Antibody edits against a MarR family regulator

An arginine on a loop of the target, a MarR family transcriptional regulator from Pseudomonadota, sits among acidic side chains from both chains of the starting antibody Fv. Other basic and aromatic target residues surround it. All structures and binding effects described here are computed, and none is measured in a laboratory.

Target: MFTVQRIYAYRPDPEQTAVFIDRLYPRGIRKEVFATALWLKDITPSANLRRWYHENPAEHFDGFVSRYHEELHGDTEQTAIRQLLELERQHGSILLLTAVKDPHHSHVSALEQFLGTSFEYRD

Starting antibody: VH: EVKLEESGGGLVQPGGSMKLSCVASGIEFSEYEMSWVRQSPEKGLEWVAEIGNKELGYATHYAASVKGRFTISRDDSKSSVYLQMNNLRPEDTGIYYCTTLTIGDMPKYYWGQGTSLTVSS VL: DIVLTQSPASLAVSLGQRATISCRASESASGPGDTFSNWFQQRPGQPPKLLIYAESFLHSGVPARFSGSGSGTDFSLNIHPMEEDDTAMYFCQQLSPDGETFGGGTKLEIK

The predicted pose of the binder on its target:
Amino acid sequence: MFTVQRIYAYRPDPEQTAVFIDRLYPRGIRKEVFATALWLKDITPSANLRRWYHENPAEHFDGFVSRYHEELHGDTEQTAIRQLLELERQHGSILLLTAVKDPHHSHVSALEQFLGTSFEYRD
Amino acid sequence: EVKLEESGGGLVQPGGSMKLSCVASGIEFSEYEMSWVRQSPEKGLEWVAEIGNKELGYATHYAASVKGRFTISRDDSKSSVYLQMNNLRPEDTGIYYCTTLTIGDMPKYYWGQGTSLTVSS
Amino acid sequence: DIVLTQSPASLAVSLGQRATISCRASESASGPGDTFSNWFQQRPGQPPKLLIYAESFLHSGVPARFSGSGSGTDFSLNIHPMEEDDTAMYFCQQLSPDGETFGGGTKLEIK
Repeated sequence: MFTVQRIYAYRPDPEQTAVFIDRLYPRGIRKEVFATALWLKDITPSANLRRWYHENPAEHFDGFVSRYHEELHGDTEQTAIRQLLELERQHGSILLLTAVKDPHHSHVSALEQFLGTSFEYRD
Repeated sequence: EVKLEESGGGLVQPGGSMKLSCVASGIEFSEYEMSWVRQSPEKGLEWVAEIGNKELGYATHYAASVKGRFTISRDDSKSSVYLQMNNLRPEDTGIYYCTTLTIGDMPKYYWGQGTSLTVSS
Repeated sequence: DIVLTQSPASLAVSLGQRATISCRASESASGPGDTFSNWFQQRPGQPPKLLIYAESFLHSGVPARFSGSGSGTDFSLNIHPMEEDDTAMYFCQQLSPDGETFGGGTKLEIK
């Protein structure tokens, strides 16, 4: 089971496996807090794709999802996906952390769609 | 279009006080951290202070050279950030820029035009 | 506590050639809890403008002739081909949870 939360509301819990799924370090998060989460950079969209998307988010979102799904078939990304799914299998519940303001319209929801599973979005 | 407008600079004697203001428009101010950065010919760009937004608990941080003398504050209802500067020294002379940075996975970084401060007898 | 040492202080480059500006941090920026390493351009009479964020990512609207690279304590900005509009001051910056640090700047000119 995957639960999505913005990292700014995250409070470390030793009994919870947390995975950060953004490419950039989350500004404003203390080093000791961030160290409690696994940073899975290889599951994230490429820099060029992120730049293209952010040039016109409203018009580019559908194309972004399609191109991100293409990237997720790559060897590096597939290794990261296997790692994530293995963590879920081992721990049963995984907290996905993101700095994105609207995870429902982002690489987070695109990843949810690619994996073919439902994420629970925590406000 | 984003606009940051600084004000309150001028000439002041050593030991004096000054308050700078910066008003933002064209952004959702409550989603941004705010900073002051100063520039002089001798030292180049030098960060002065920052204040987080509500999600960051409005946490403040200061450069060692100004800690104890300068106070940064913000008023989200006025889309404004302030810098109270006390016990001013000649070394504080420079152009003071208001800057802002979104928190998130794609930072947006904006700078004002600057306001000039001269600390001299 | 981090000091950014930027080099060279001044650089003259022929039109169409490569300009390379280096920045060195006194402490490593890599790993968890590390911060953004950014590059700024400042034209005369203007405020600084972001070019490169997080070492290598071009900011929106920045031409592809600008590129950034680096890891650990060493970062560089490359401009190729050099154009007339690139005459400016260039600054590196490092962001952290506790503040910001700038390099001393590099004046870049057409030779």

Numbering runs sequentially along each chain. Each variant is compared with the parent sequence, meaning the best design up to that point.

Variant 1. Heavy-chain D105G with light-chain G33R makes predicted binding much weaker. In the parent, D105 in CDR-H3 lies against target V100 and hydrogen-bonds through its backbone to R50, while G33 in CDR-L1 grazes target Y25 and K31. The variant has no reliable pose. Removing an acid and adding a base may both suit this basic surface poorly.

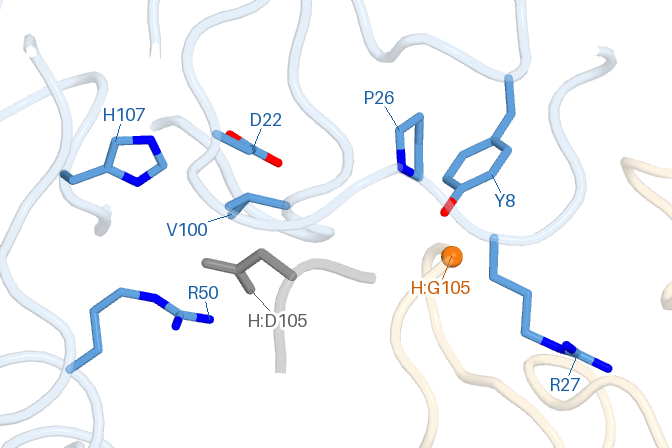
Heavy-chain D105G, overlaid on the parent's pose near target R50 and V100, with the old side chain gray, the new one orange and target residues blue. Throughout, dashed lines are the polar contacts of just the one model drawn; a bond that most other predictions lack is treated as absent in the text.

Variant 2. Heavy-chain D105W/M106Y is a far poorer predicted binder. M106 normally rests on target R50 and H54, and with both edits the model cannot place the antibody with confidence. Two large rings may crowd this helix, although the shared loss of D105 could also explain both results so far.

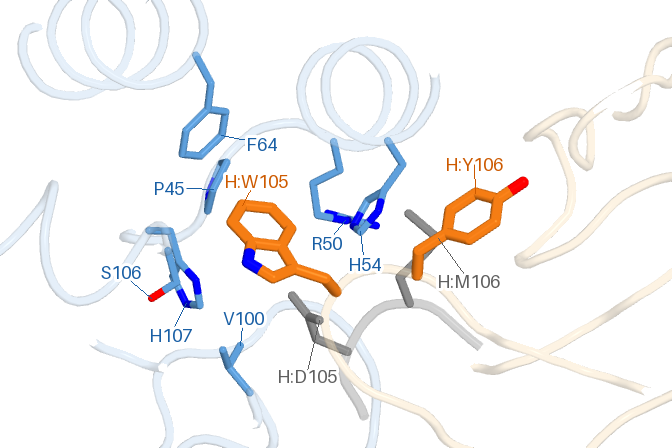
Heavy-chain D105W/M106Y with target residues including R50, H54 and V100.

Variant 3. With heavy-chain E55G/G104R, predicted binding is much weaker. E55 in CDR-H2 forms a salt bridge with target R6 and leans on Y8, which also hydrogen-bonds to the backbone of G104. No dependable pose emerges. The added positive charge may again be responsible, but neither edit is tested alone.

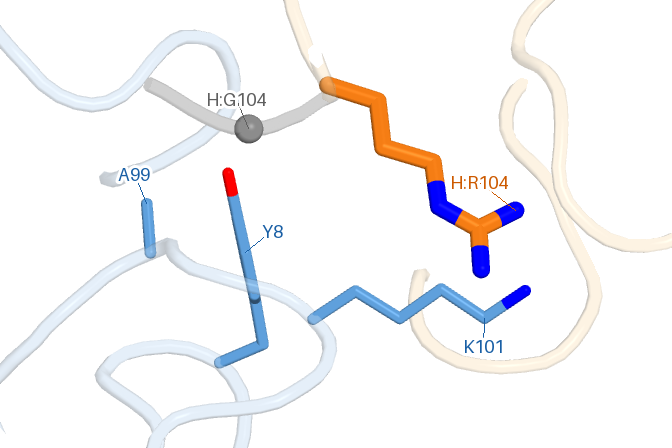
Heavy-chain G104R, overlaid on the parent's pose beside target Y8, A99 and K101.

Variant 4. Heavy-chain E55D gives stronger predicted binding. The shorter acid keeps both the salt bridge to target R6 and the contact with Y8. Elsewhere, heavy-chain P107 meets target L24 and light-chain D34 meets Y25 and K31, while salt bridges from heavy-chain E31 and light-chain E100 disappear. The shorter reach may let the antibody seat differently. This variant becomes the parent sequence.

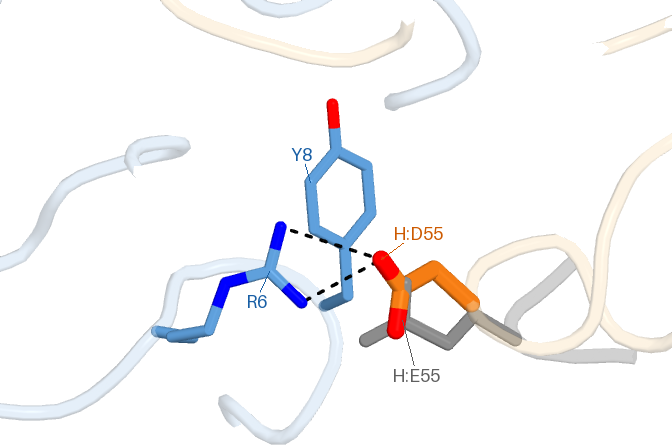
Heavy-chain E55D with target R6 and Y8.

Variant 5. Heavy-chain E31D is a better predicted binder. In the current parent, this CDR-H1 glutamate touches target K101 without forming a salt bridge. Aspartate keeps the contact and restores the charge pair, probably because its length fits the gap better. The edit is carried forward.

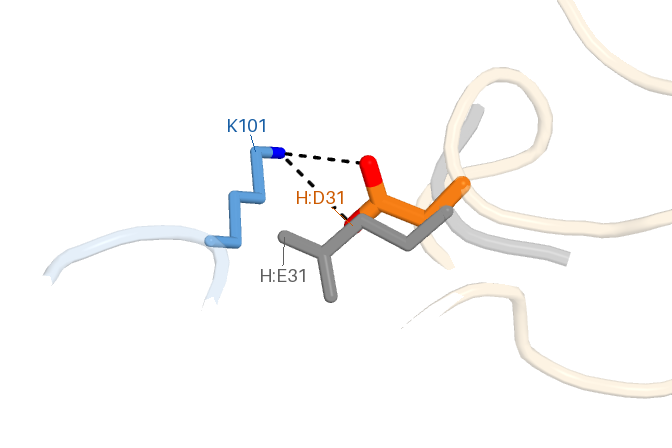
Heavy-chain E31D with target K101.

Variant 6. Predicted binding is far weaker with heavy-chain L101S. The CDR-H3 leucine lies against target R27, the loop arginine, and serine hydrogen-bonds to it instead. New contacts appear at target R30, K31 and F34, but those from heavy-chain D31 to target K101 and D105 to V100 vanish. A small polar group seems a poor substitute for leucine's bulk, and the parent stands.

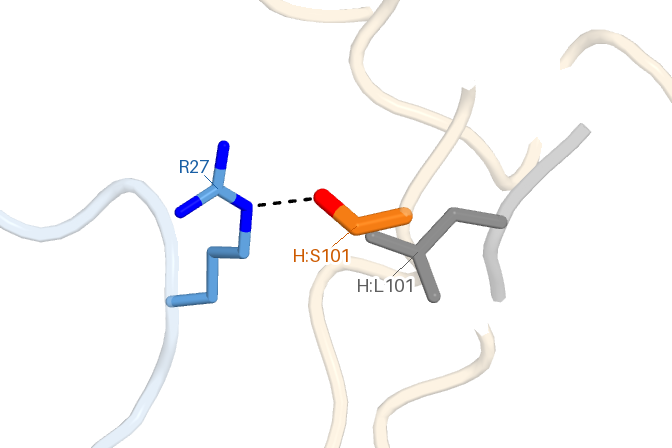
Heavy-chain L101S with target R27.

Variant 7. Light-chain P32I yields a much poorer predicted binder. The CDR-L1 proline rests on target W39, whereas isoleucine reaches Y25, K31 and F34. Salt bridges form elsewhere, but light-chain D34 leaves target Y25 and light-chain F57 leaves L24. Proline restricts the backbone, so it may hold the loop in a useful shape, and it stays.

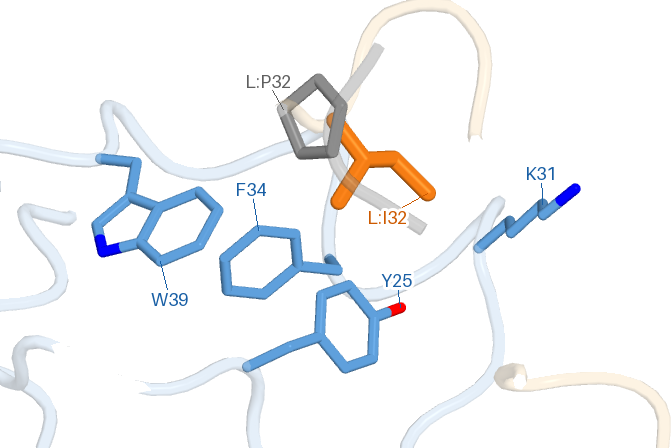
Light-chain P32I with target Y25, K31, F34 and W39.

Variant 8. Heavy-chain K108L with light-chain D34G leaves predicted binding much weaker. Neither residue at heavy-chain 108 touches the target consistently. D34, however, lies against target Y25 and K31 and hydrogen-bonds to the K31 backbone, while glycine only brushes Y25. That loss is the likelier cause, though an indirect effect of K108L remains possible. Both edits are dropped.

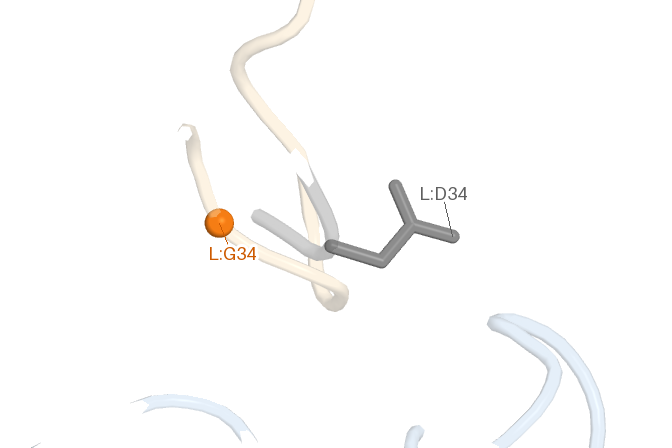
Light-chain D34G, with the parent overlaid on the new pose and no target residue near enough to draw.

Variant 9. For heavy-chain G104D/M106V, predicted binding is stronger. G104 by now only skims target Y8 and A99, whereas aspartate hydrogen-bonds to the K101 backbone. Valine preserves methionine's contact with target H54, and the backbone of heavy-chain I103 gains a hydrogen bond to target R6. An acid plausibly suits these basic surroundings, but the credit cannot be divided. Both edits join the parent sequence.

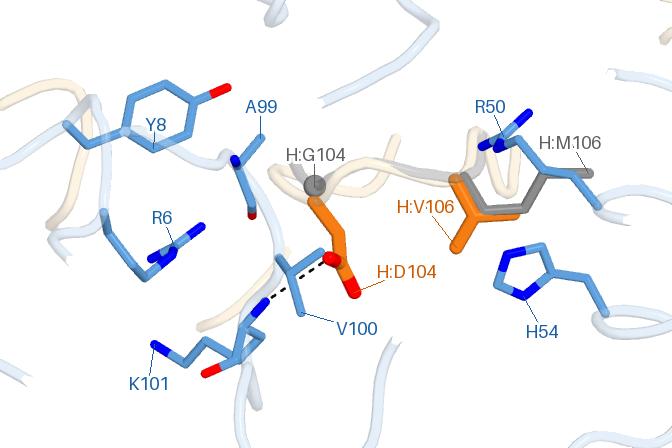
Heavy-chain G104D/M106V with target residues including H54, A99 and K101.

Variant 10. Heavy-chain L56H is a much poorer predicted binder. The CDR-H2 leucine covers target Y8 and G28. Histidine keeps those contacts and adds a hydrogen bond to the R27 backbone, but heavy-chain I103 and D104 lose their hydrogen bonds to the target. The polar ring may gain its bond at the expense of CDR-H3's fit. Leucine is retained.

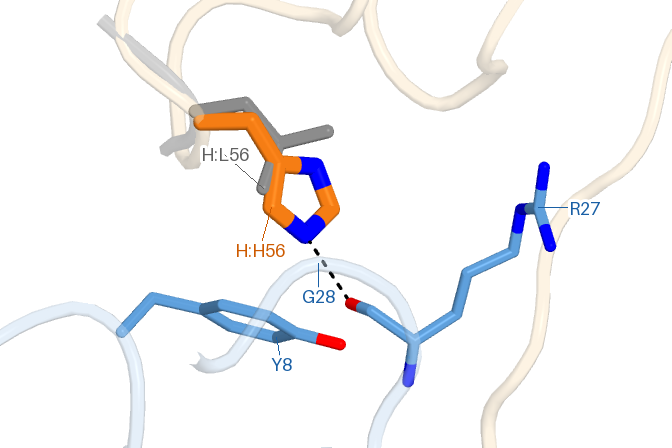
Heavy-chain L56H with target Y8, R27 and G28.

Variant 11. Heavy-chain G52K/P107M results in stronger predicted binding. G52 has no lasting target contact, and lysine brings a like charge near target R27. Methionine touches target L24 more lightly than proline does. Heavy-chain E50 and L101 lose their hold on R27, while heavy-chain L56 gains contact with R27, I103 with L24, and D105 with H54. The edited residues' own contacts do not explain the gain, which may come from this rearrangement. The pair is carried forward.

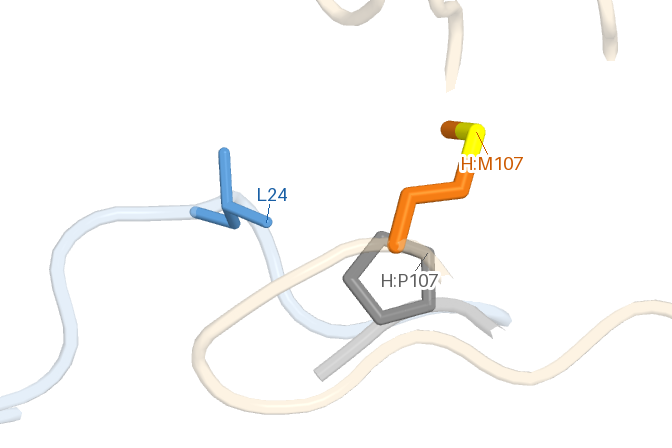
Heavy-chain P107M with target L24.

Variant 12. With light-chain L58T, predicted binding is about the same. The CDR-L2 leucine rests on target R51, which the smaller threonine scarcely reaches. This contact appears to contribute little, and the parent is kept.

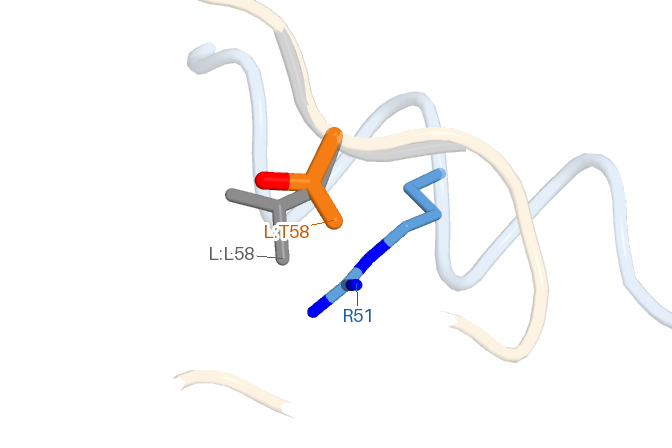
Light-chain L58T with target R51.

Variant 13. Light-chain F57D is a comparable predicted binder. Its CDR-L2 phenylalanine lies across target R23, L24 and A47, and aspartate exchanges that packing for a salt bridge with R50. The two kinds of contact seem roughly to balance, so the parent is unchanged.

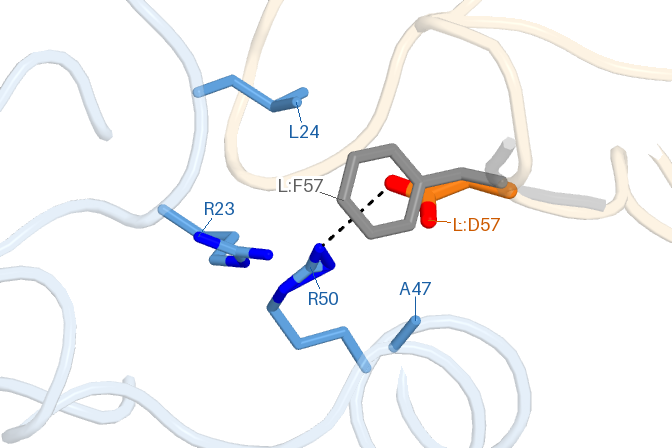
Light-chain F57D with target R23, L24, A47 and R50.

Variant 14. Heavy-chain I103D makes predicted binding weaker. Isoleucine sits against target L24 and R27, while aspartate hydrogen-bonds to Y8 and the R27 backbone. Heavy-chain D105 also loses its hydrogen bond to target H54 and its contact with V100. The new bonds may not repay the lost packing and the cost of stripping water from a charge. The edit is not kept.

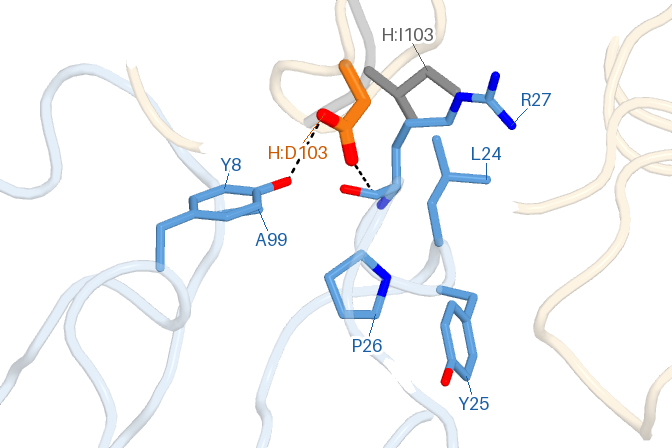
Heavy-chain I103D with target residues including Y8, L24 and R27.

The best design is variant 11, a far better predicted binder than the start, with a confidently modelled interface. It carries heavy-chain E31D/G52K/E55D/G104D/M106V/P107M and the original light chain.

Final antibody: VH: EVKLEESGGGLVQPGGSMKLSCVASGIEFSDYEMSWVRQSPEKGLEWVAEIKNKDLGYATHYAASVKGRFTISRDDSKSSVYLQMNNLRPEDTGIYYCTTLTIDDVMKYYWGQGTSLTVSS VL: DIVLTQSPASLAVSLGQRATISCRASESASGPGDTFSNWFQQRPGQPPKLLIYAESFLHSGVPARFSGSGSGTDFSLNIHPMEEDDTAMYFCQQLSPDGETFGGGTKLEIK

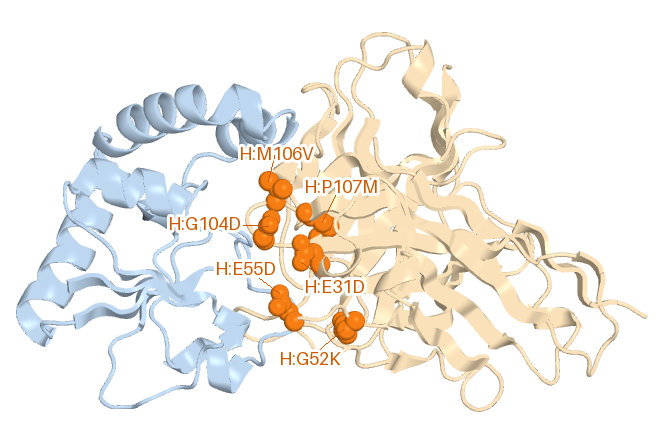
The final complex, with the target pale blue, the antibody pale orange and the changed side chains as orange spheres.

The predictions favor short acids facing this target's basic residues: heavy-chain D55 at target R6 and heavy-chain D31 at K101. Target R27 pairs with heavy-chain E33 and light-chain D34. Heavy-chain D104, D105 and V106 sit along target A99, V100, R50 and H54, although they are only tested in paired edits.

Between these charges, the predictions favor nonpolar side chains: heavy-chain L56 on target Y8 and G28, heavy-chain I103 on L24 and R27, leucine at heavy-chain 101, and light-chain P32 against target W39. Light-chain 57 and 58 are more tolerant. The predictions argue against trading that central packing for hydrogen bonds and, less certainly, against removing interface acids or placing large rings at heavy-chain 105 and 106.